The target was the protein with UniProt accession O67189.

Target sequence: METTIFQFQKTFFTKPPKERVFVLHGEEQYLIRTFLSKLKEKYGENYTVLWGDEISEEEFYTALSETSIFGGSKEKAVVIYNFGDFLKKLGRKKKEKERLIKVLRNVKSNYVFIVYDAKLQKQELSSEPLKSVASFGGIVVANRLSKERIKQLVLKKFKEKGINVENDALEYLLQLTGYNLMELKLEVEKLIDYASEKKILTLDEVKRVAFSVSENVNVFEFVDLLLLKDYEKALKVLDSLISFGIHPLQIMKILSSYALKLYTLKRLEEKGEDLNKAMESVGIKNNFLKMKFKSYLKANSKEDLKNLILSLQRIDAFSKLYFQDTVQLLRDFLTSRLEREVVKNTSHGG

Starting nanobody sequence: QVQLQESGGGLVQPGGSLRLSCAASGFTFSSYYMSWVRQAPGEGREWVSYISDSGGETYYADSVKGRFTIARDNVKNTLYLLMDSLKSDDTAVYYCAREDFDWDFTATFDHWGQGTQVTVSS

All structures and binding outcomes described here were computed, not measured.

The first variant was Y50T+W103Q. Binder Tyr50 in CDR2 had rested on target Thr4. Trp103 in CDR3 had lain against target Leu153, Val154, Lys157, Lys185 and Val188 and hydrogen-bonded to Glu189. Predicted binding was greatly reduced, and the starting design remained the template for further mutations. The nanobody could not be placed reliably, probably because the smaller, polar side chains could not replace the aromatic packing.

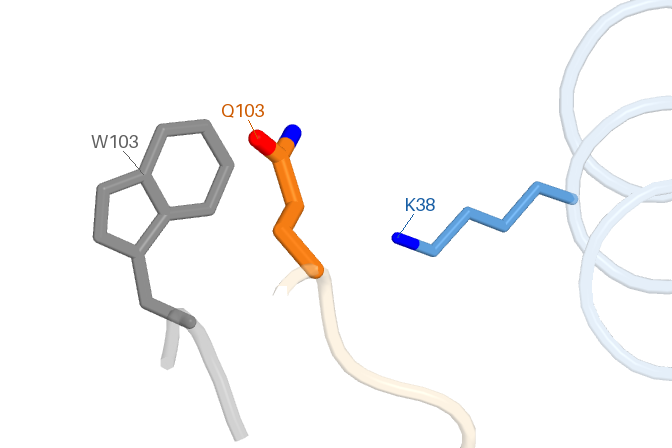
W103Q near target Lys38, with the template overlaid on the new pose, the old side chain in gray, the new in orange and the target in blue. These views use one predicted model apiece and draw its polar contacts as dashes; some don't hold up in repeat predictions, and the text doesn't count them.

E99L+T106N+A107K altered CDR3, where Glu99 had grazed target Phe6, Gln7 and Arg149, Thr106 had hydrogen-bonded to target Lys38, and Ala107 had sat against target Phe6. The combination was predicted to destabilize the complex and was dropped. No dependable pose emerged, though a long, charged lysine may have fitted poorly beside Phe6.

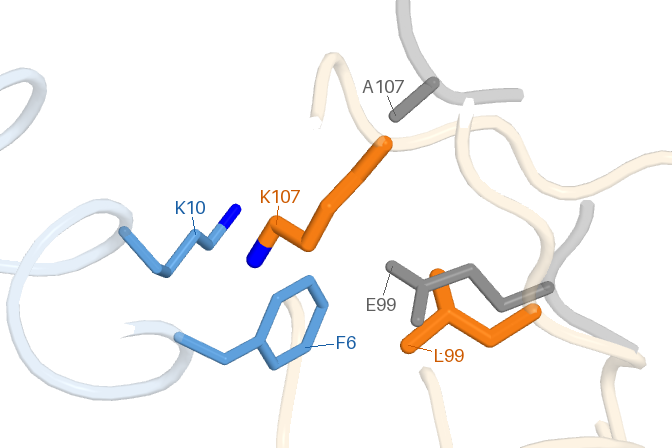
A107K and E99L near target Phe6 and Lys10, with the binders overlaid.

In Y33E+S35D+T108Y, binder Tyr33 in CDR1 had only brushed target Asn143 and Arg149, while Ser35 in CDR1 and Thr108 in CDR3 had lacked lasting contacts. The modelled interface improved greatly, and this variant became the template. Glu33 formed a salt bridge with target Arg149, against which binder Tyr32 now packed. Asp35 lightly touched target Gln7, and Tyr108 skimmed target Lys10 and Lys156. Pairing an acid with the arginine was a plausible source of the gain, although no mutation was tested alone.

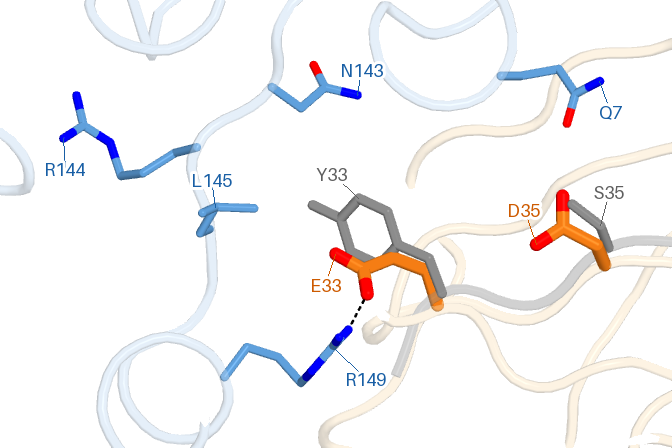
Y33E and S35D with target Gln7, Asn143 and Arg149.

Y32Q+E33Y replaced both of the CDR1 residues that engaged target Arg149. It was predicted to be severely damaging, so the template was kept. The binding mode became uncertain, perhaps because the arginine lost an aromatic neighbor and a countercharge together.

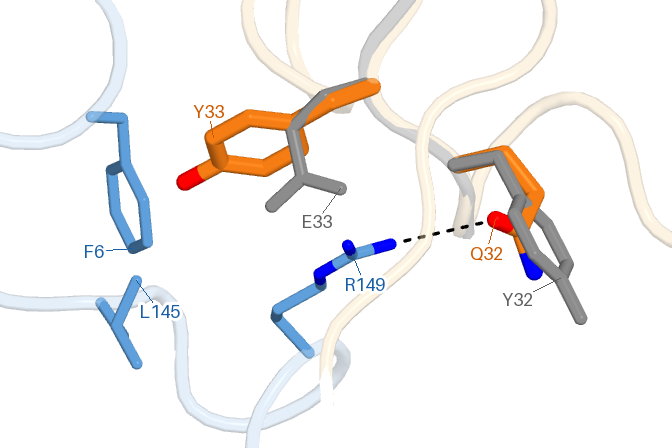
Y32Q and E33Y near target Phe6, Leu145 and Arg149, with the binders overlaid.

Next came D35S+D100E+A107V. Binder Asp35 had grazed target Gln7, Asp100 in CDR3 had formed salt bridges with target Arg149 and Lys156, and Ala107 had nestled against target Phe6 and Lys10. Predicted binding was sharply reduced, and the variant was set aside. There was no trustworthy pose to interpret, but branched valine may have been too bulky for the alanine's space.

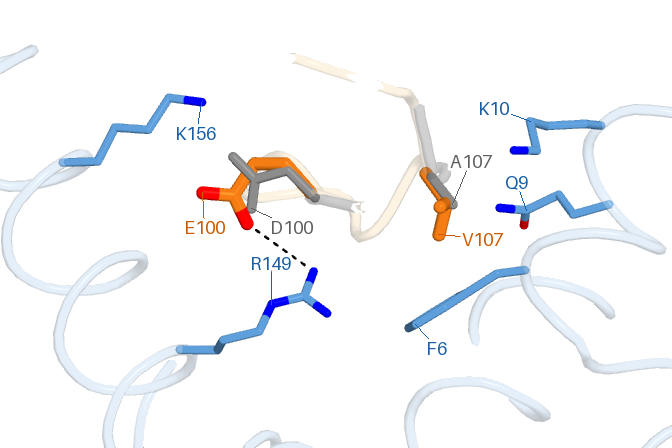
A107V and D100E with target Phe6, Lys10, Arg149 and Lys156.

F101D+F105N exchanged two CDR3 rings for polar groups. Phe101 had contacted target Phe6, Leu145, Arg149 and Leu153. Phe105 had lain among target Tyr30, Leu31, Thr34, Leu153 and Leu181, with backbone hydrogen bonds to Gln9 and Lys38. The pair was predicted to destabilize the complex strongly and was not kept. The nanobody found no convincing position, presumably because this largely hydrophobic surface could not compensate for stripping water from aspartate and asparagine.

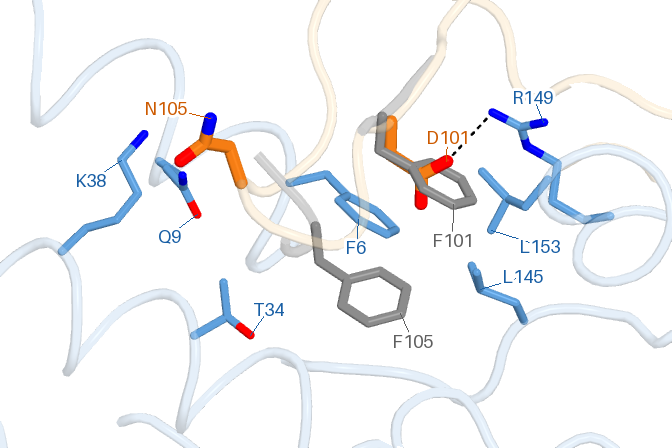
F101D and F105N near target Phe6, Thr34, Leu145 and Leu153, with the binders overlaid.

In D35S+T106E, binder Asp35 had made only glancing contact with target Gln7, and Thr106 had hydrogen-bonded to target Lys38. This variant was predicted to be advantageous and took over as the template. Glu106 lay against Lys38 and formed a salt bridge with it, while Ser35 made no persistent contact. The new charge pair may have helped, as may removing an acid that had no positive partner on the target.

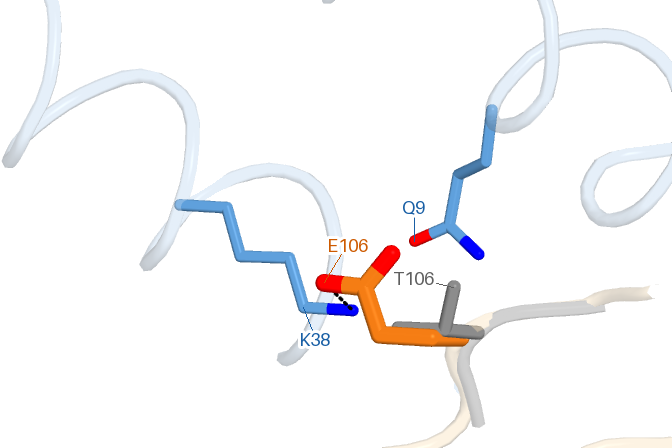
T106E with target Gln9 and Lys38.

E57T+F105Q followed. Glu57 in CDR2 had made a salt bridge to target Lys119 and a hydrogen bond to Asn143, and binder Phe105 had covered the patch around target Leu31. The modelled interface deteriorated badly, leaving the template unchanged. The pose was again unresolved with an amide at position 105, suggesting a need for the ring, though the lost salt bridge could also have mattered.

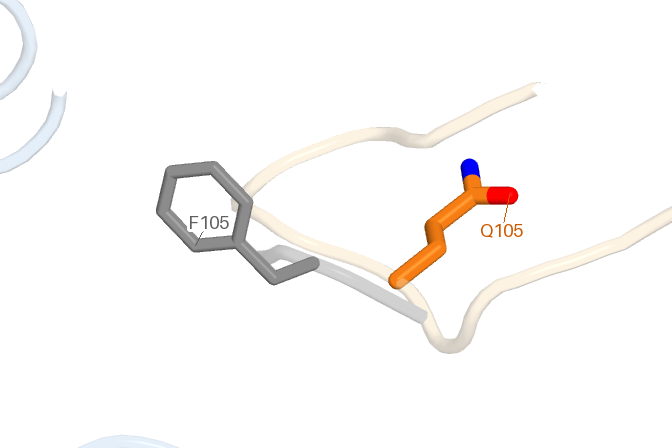
F105Q with the binders overlaid.

E57S+E99W+W103Q also replaced binder Glu57, the partner of target Lys119 and Asn143. Binder Glu99 had by now acquired packing against target Phe6, a salt bridge to Lys10 and a backbone hydrogen bond to Arg149. Trp103 had stayed beside target Val154 and Val188. The set was predicted to be highly damaging and was discarded. No reliable complex was obtained, plausibly because two charge pairs and the original tryptophan's broad contact were removed at once.

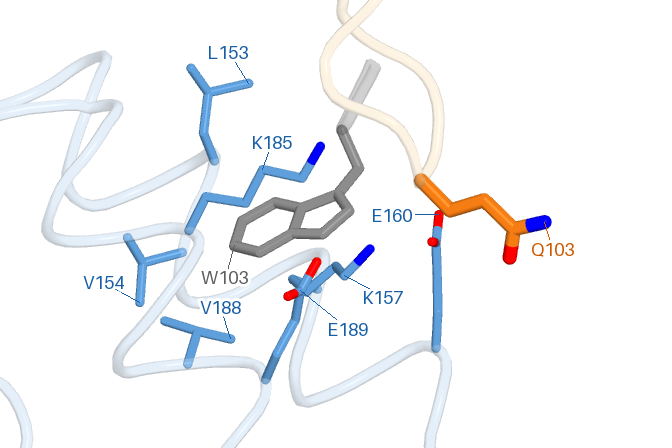
W103Q with target Leu153, Val154, Lys157, Lys185, Val188 and Glu189.

In D62K+D104E+E106T, framework Asp62 had touched target Met1 and sat near the like-charged Glu19. Asp104 in CDR3 had made a salt bridge to target Lys185 and a backbone hydrogen bond to Lys38, which had also paired with binder Glu106. Predicted binding was improved, making this the new template. Lys62 had no regular target contact, Glu104 kept the bridge to Lys185, and Thr106 hydrogen-bonded to Lys38. Binder Ala107 gained a backbone hydrogen bond to target Gln9. Relief of repulsion near Glu19 or the longer reach of Glu104 might have accounted for the gain.

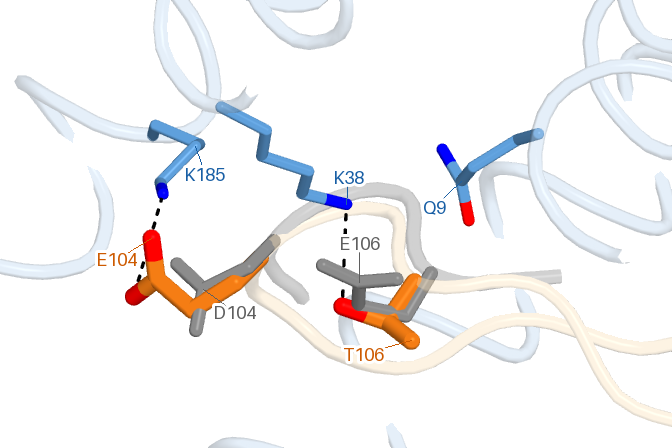
D104E and E106T with target Gln9, Lys38 and Lys185.

D102E lengthened a CDR3 residue that had scarcely reached target Leu153. The modelled interface deteriorated greatly, and the mutation was not adopted. Glu102 lay near the like charge of target Glu160. Binder Trp103 lost its hydrogen bonds to target Lys185 and Glu189, and binder Glu99 lost its backbone bond to Arg149, although binder Tyr32, Glu57 and Phe101 gained contacts. The loop's shape may have depended on aspartate, with repulsion possibly adding to the cost.

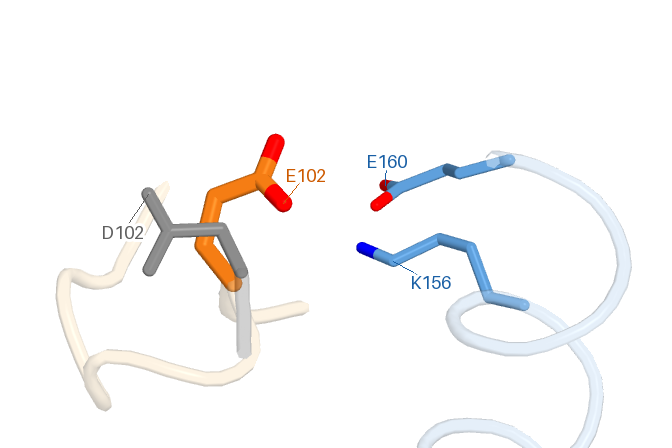
D102E with target Lys156 and Glu160.

For S52H+K62R+D100E, neither Ser52 in CDR2 nor framework Lys62 had consistently touched the target, whereas binder Asp100 had bridged Arg149 and Lys156. Predicted binding was essentially unchanged, and the template stayed. His52 packed against target Asn143. Arg62 touched target Met1, paired with Glu19 and hydrogen-bonded to the Gly137 backbone. However, Glu100 bridged only to Arg149, and binder Glu33 lost its own bridge to that arginine, so gains and losses may have cancelled.

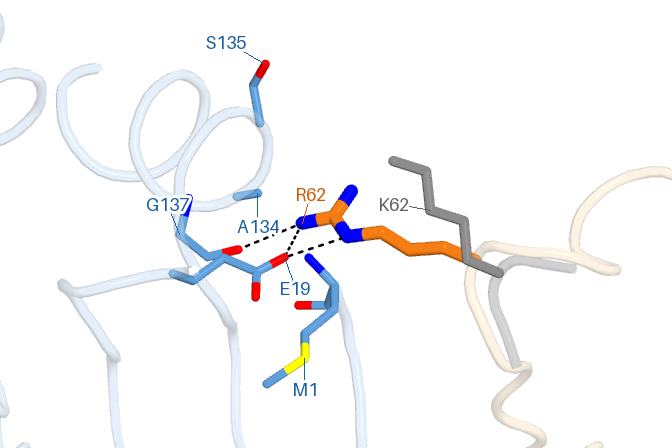
K62R with target Met1, Glu19 and Gly137.

D102I put a branched hydrophobic residue where binder Asp102 had brushed target Leu153. It was predicted to destabilize the complex severely and was dropped. No clear pose resulted. The aspartate's sparse target contacts did not explain why both replacements fared so poorly, which hinted at a role in shaping CDR3.

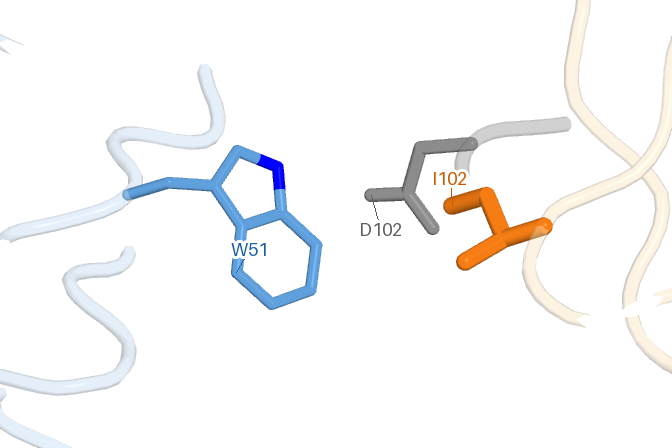
D102I near target Trp51, with the binders overlaid.

D100E alone extended the binder acid that had paired with target Arg149 and Lys156. It was predicted to be tolerated, with no clear gain, and the template was retained. Glu100 kept only the Arg149 bridge, suggesting that the one to Lys156 was dispensable. Since D35S had appeared in an improved variant, A107V became the likeliest cause of the loss in D35S+D100E+A107V.

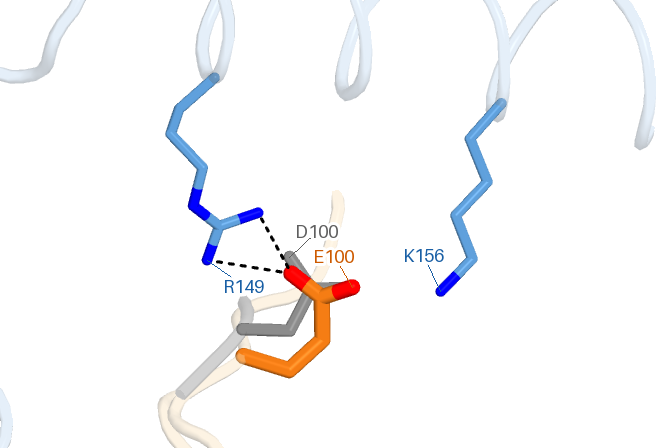
D100E with target Arg149 and Lys156.

The best design was the template produced by D62K+D104E+E106T. It differed from the start by Y33E+D62K+D104E+T108Y, and its predicted binding was greatly improved, with a confidently modelled interface.

Final sequence: QVQLQESGGGLVQPGGSLRLSCAASGFTFSSYEMSWVRQAPGEGREWVSYISDSGGETYYAKSVKGRFTIARDNVKNTLYLLMDSLKSDDTAVYYCAREDFDWEFTAYFDHWGQGTQVTVSS

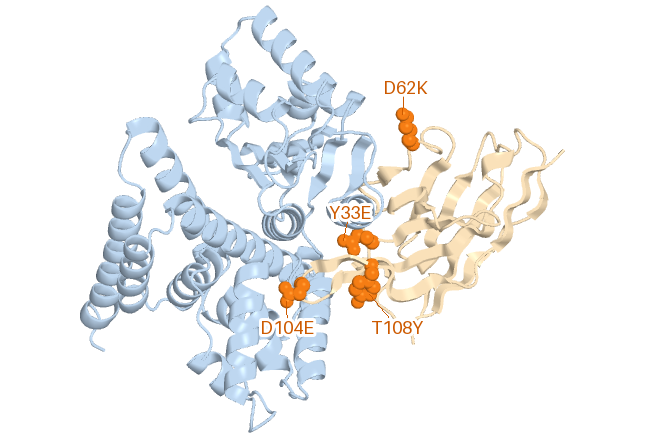
The final complex, with the target in pale blue, the binder in pale orange and the side chains that differ from the start as orange spheres.

Overall, the predictions favored an aromatic CDR3 core, with binder Phe101, Trp103 and Phe105 covering the hydrophobic surface around target Leu153. Around it, they favored binder acids facing basic target residues: Glu33 and Asp100 at Arg149, Glu57 at Lys119, Glu99 at Lys10 and Glu104 at Lys185. Either acid served at binder position 100, and both threonine and glutamate at 106 engaged target Lys38. The models also favored keeping binder Asp102 and, less certainly, a small residue at 107 and no acid at 62 near target Glu19. They argued against polar replacements for the aromatic core and against disturbing binder Tyr32 and Glu33, although those changes were only tested in combinations.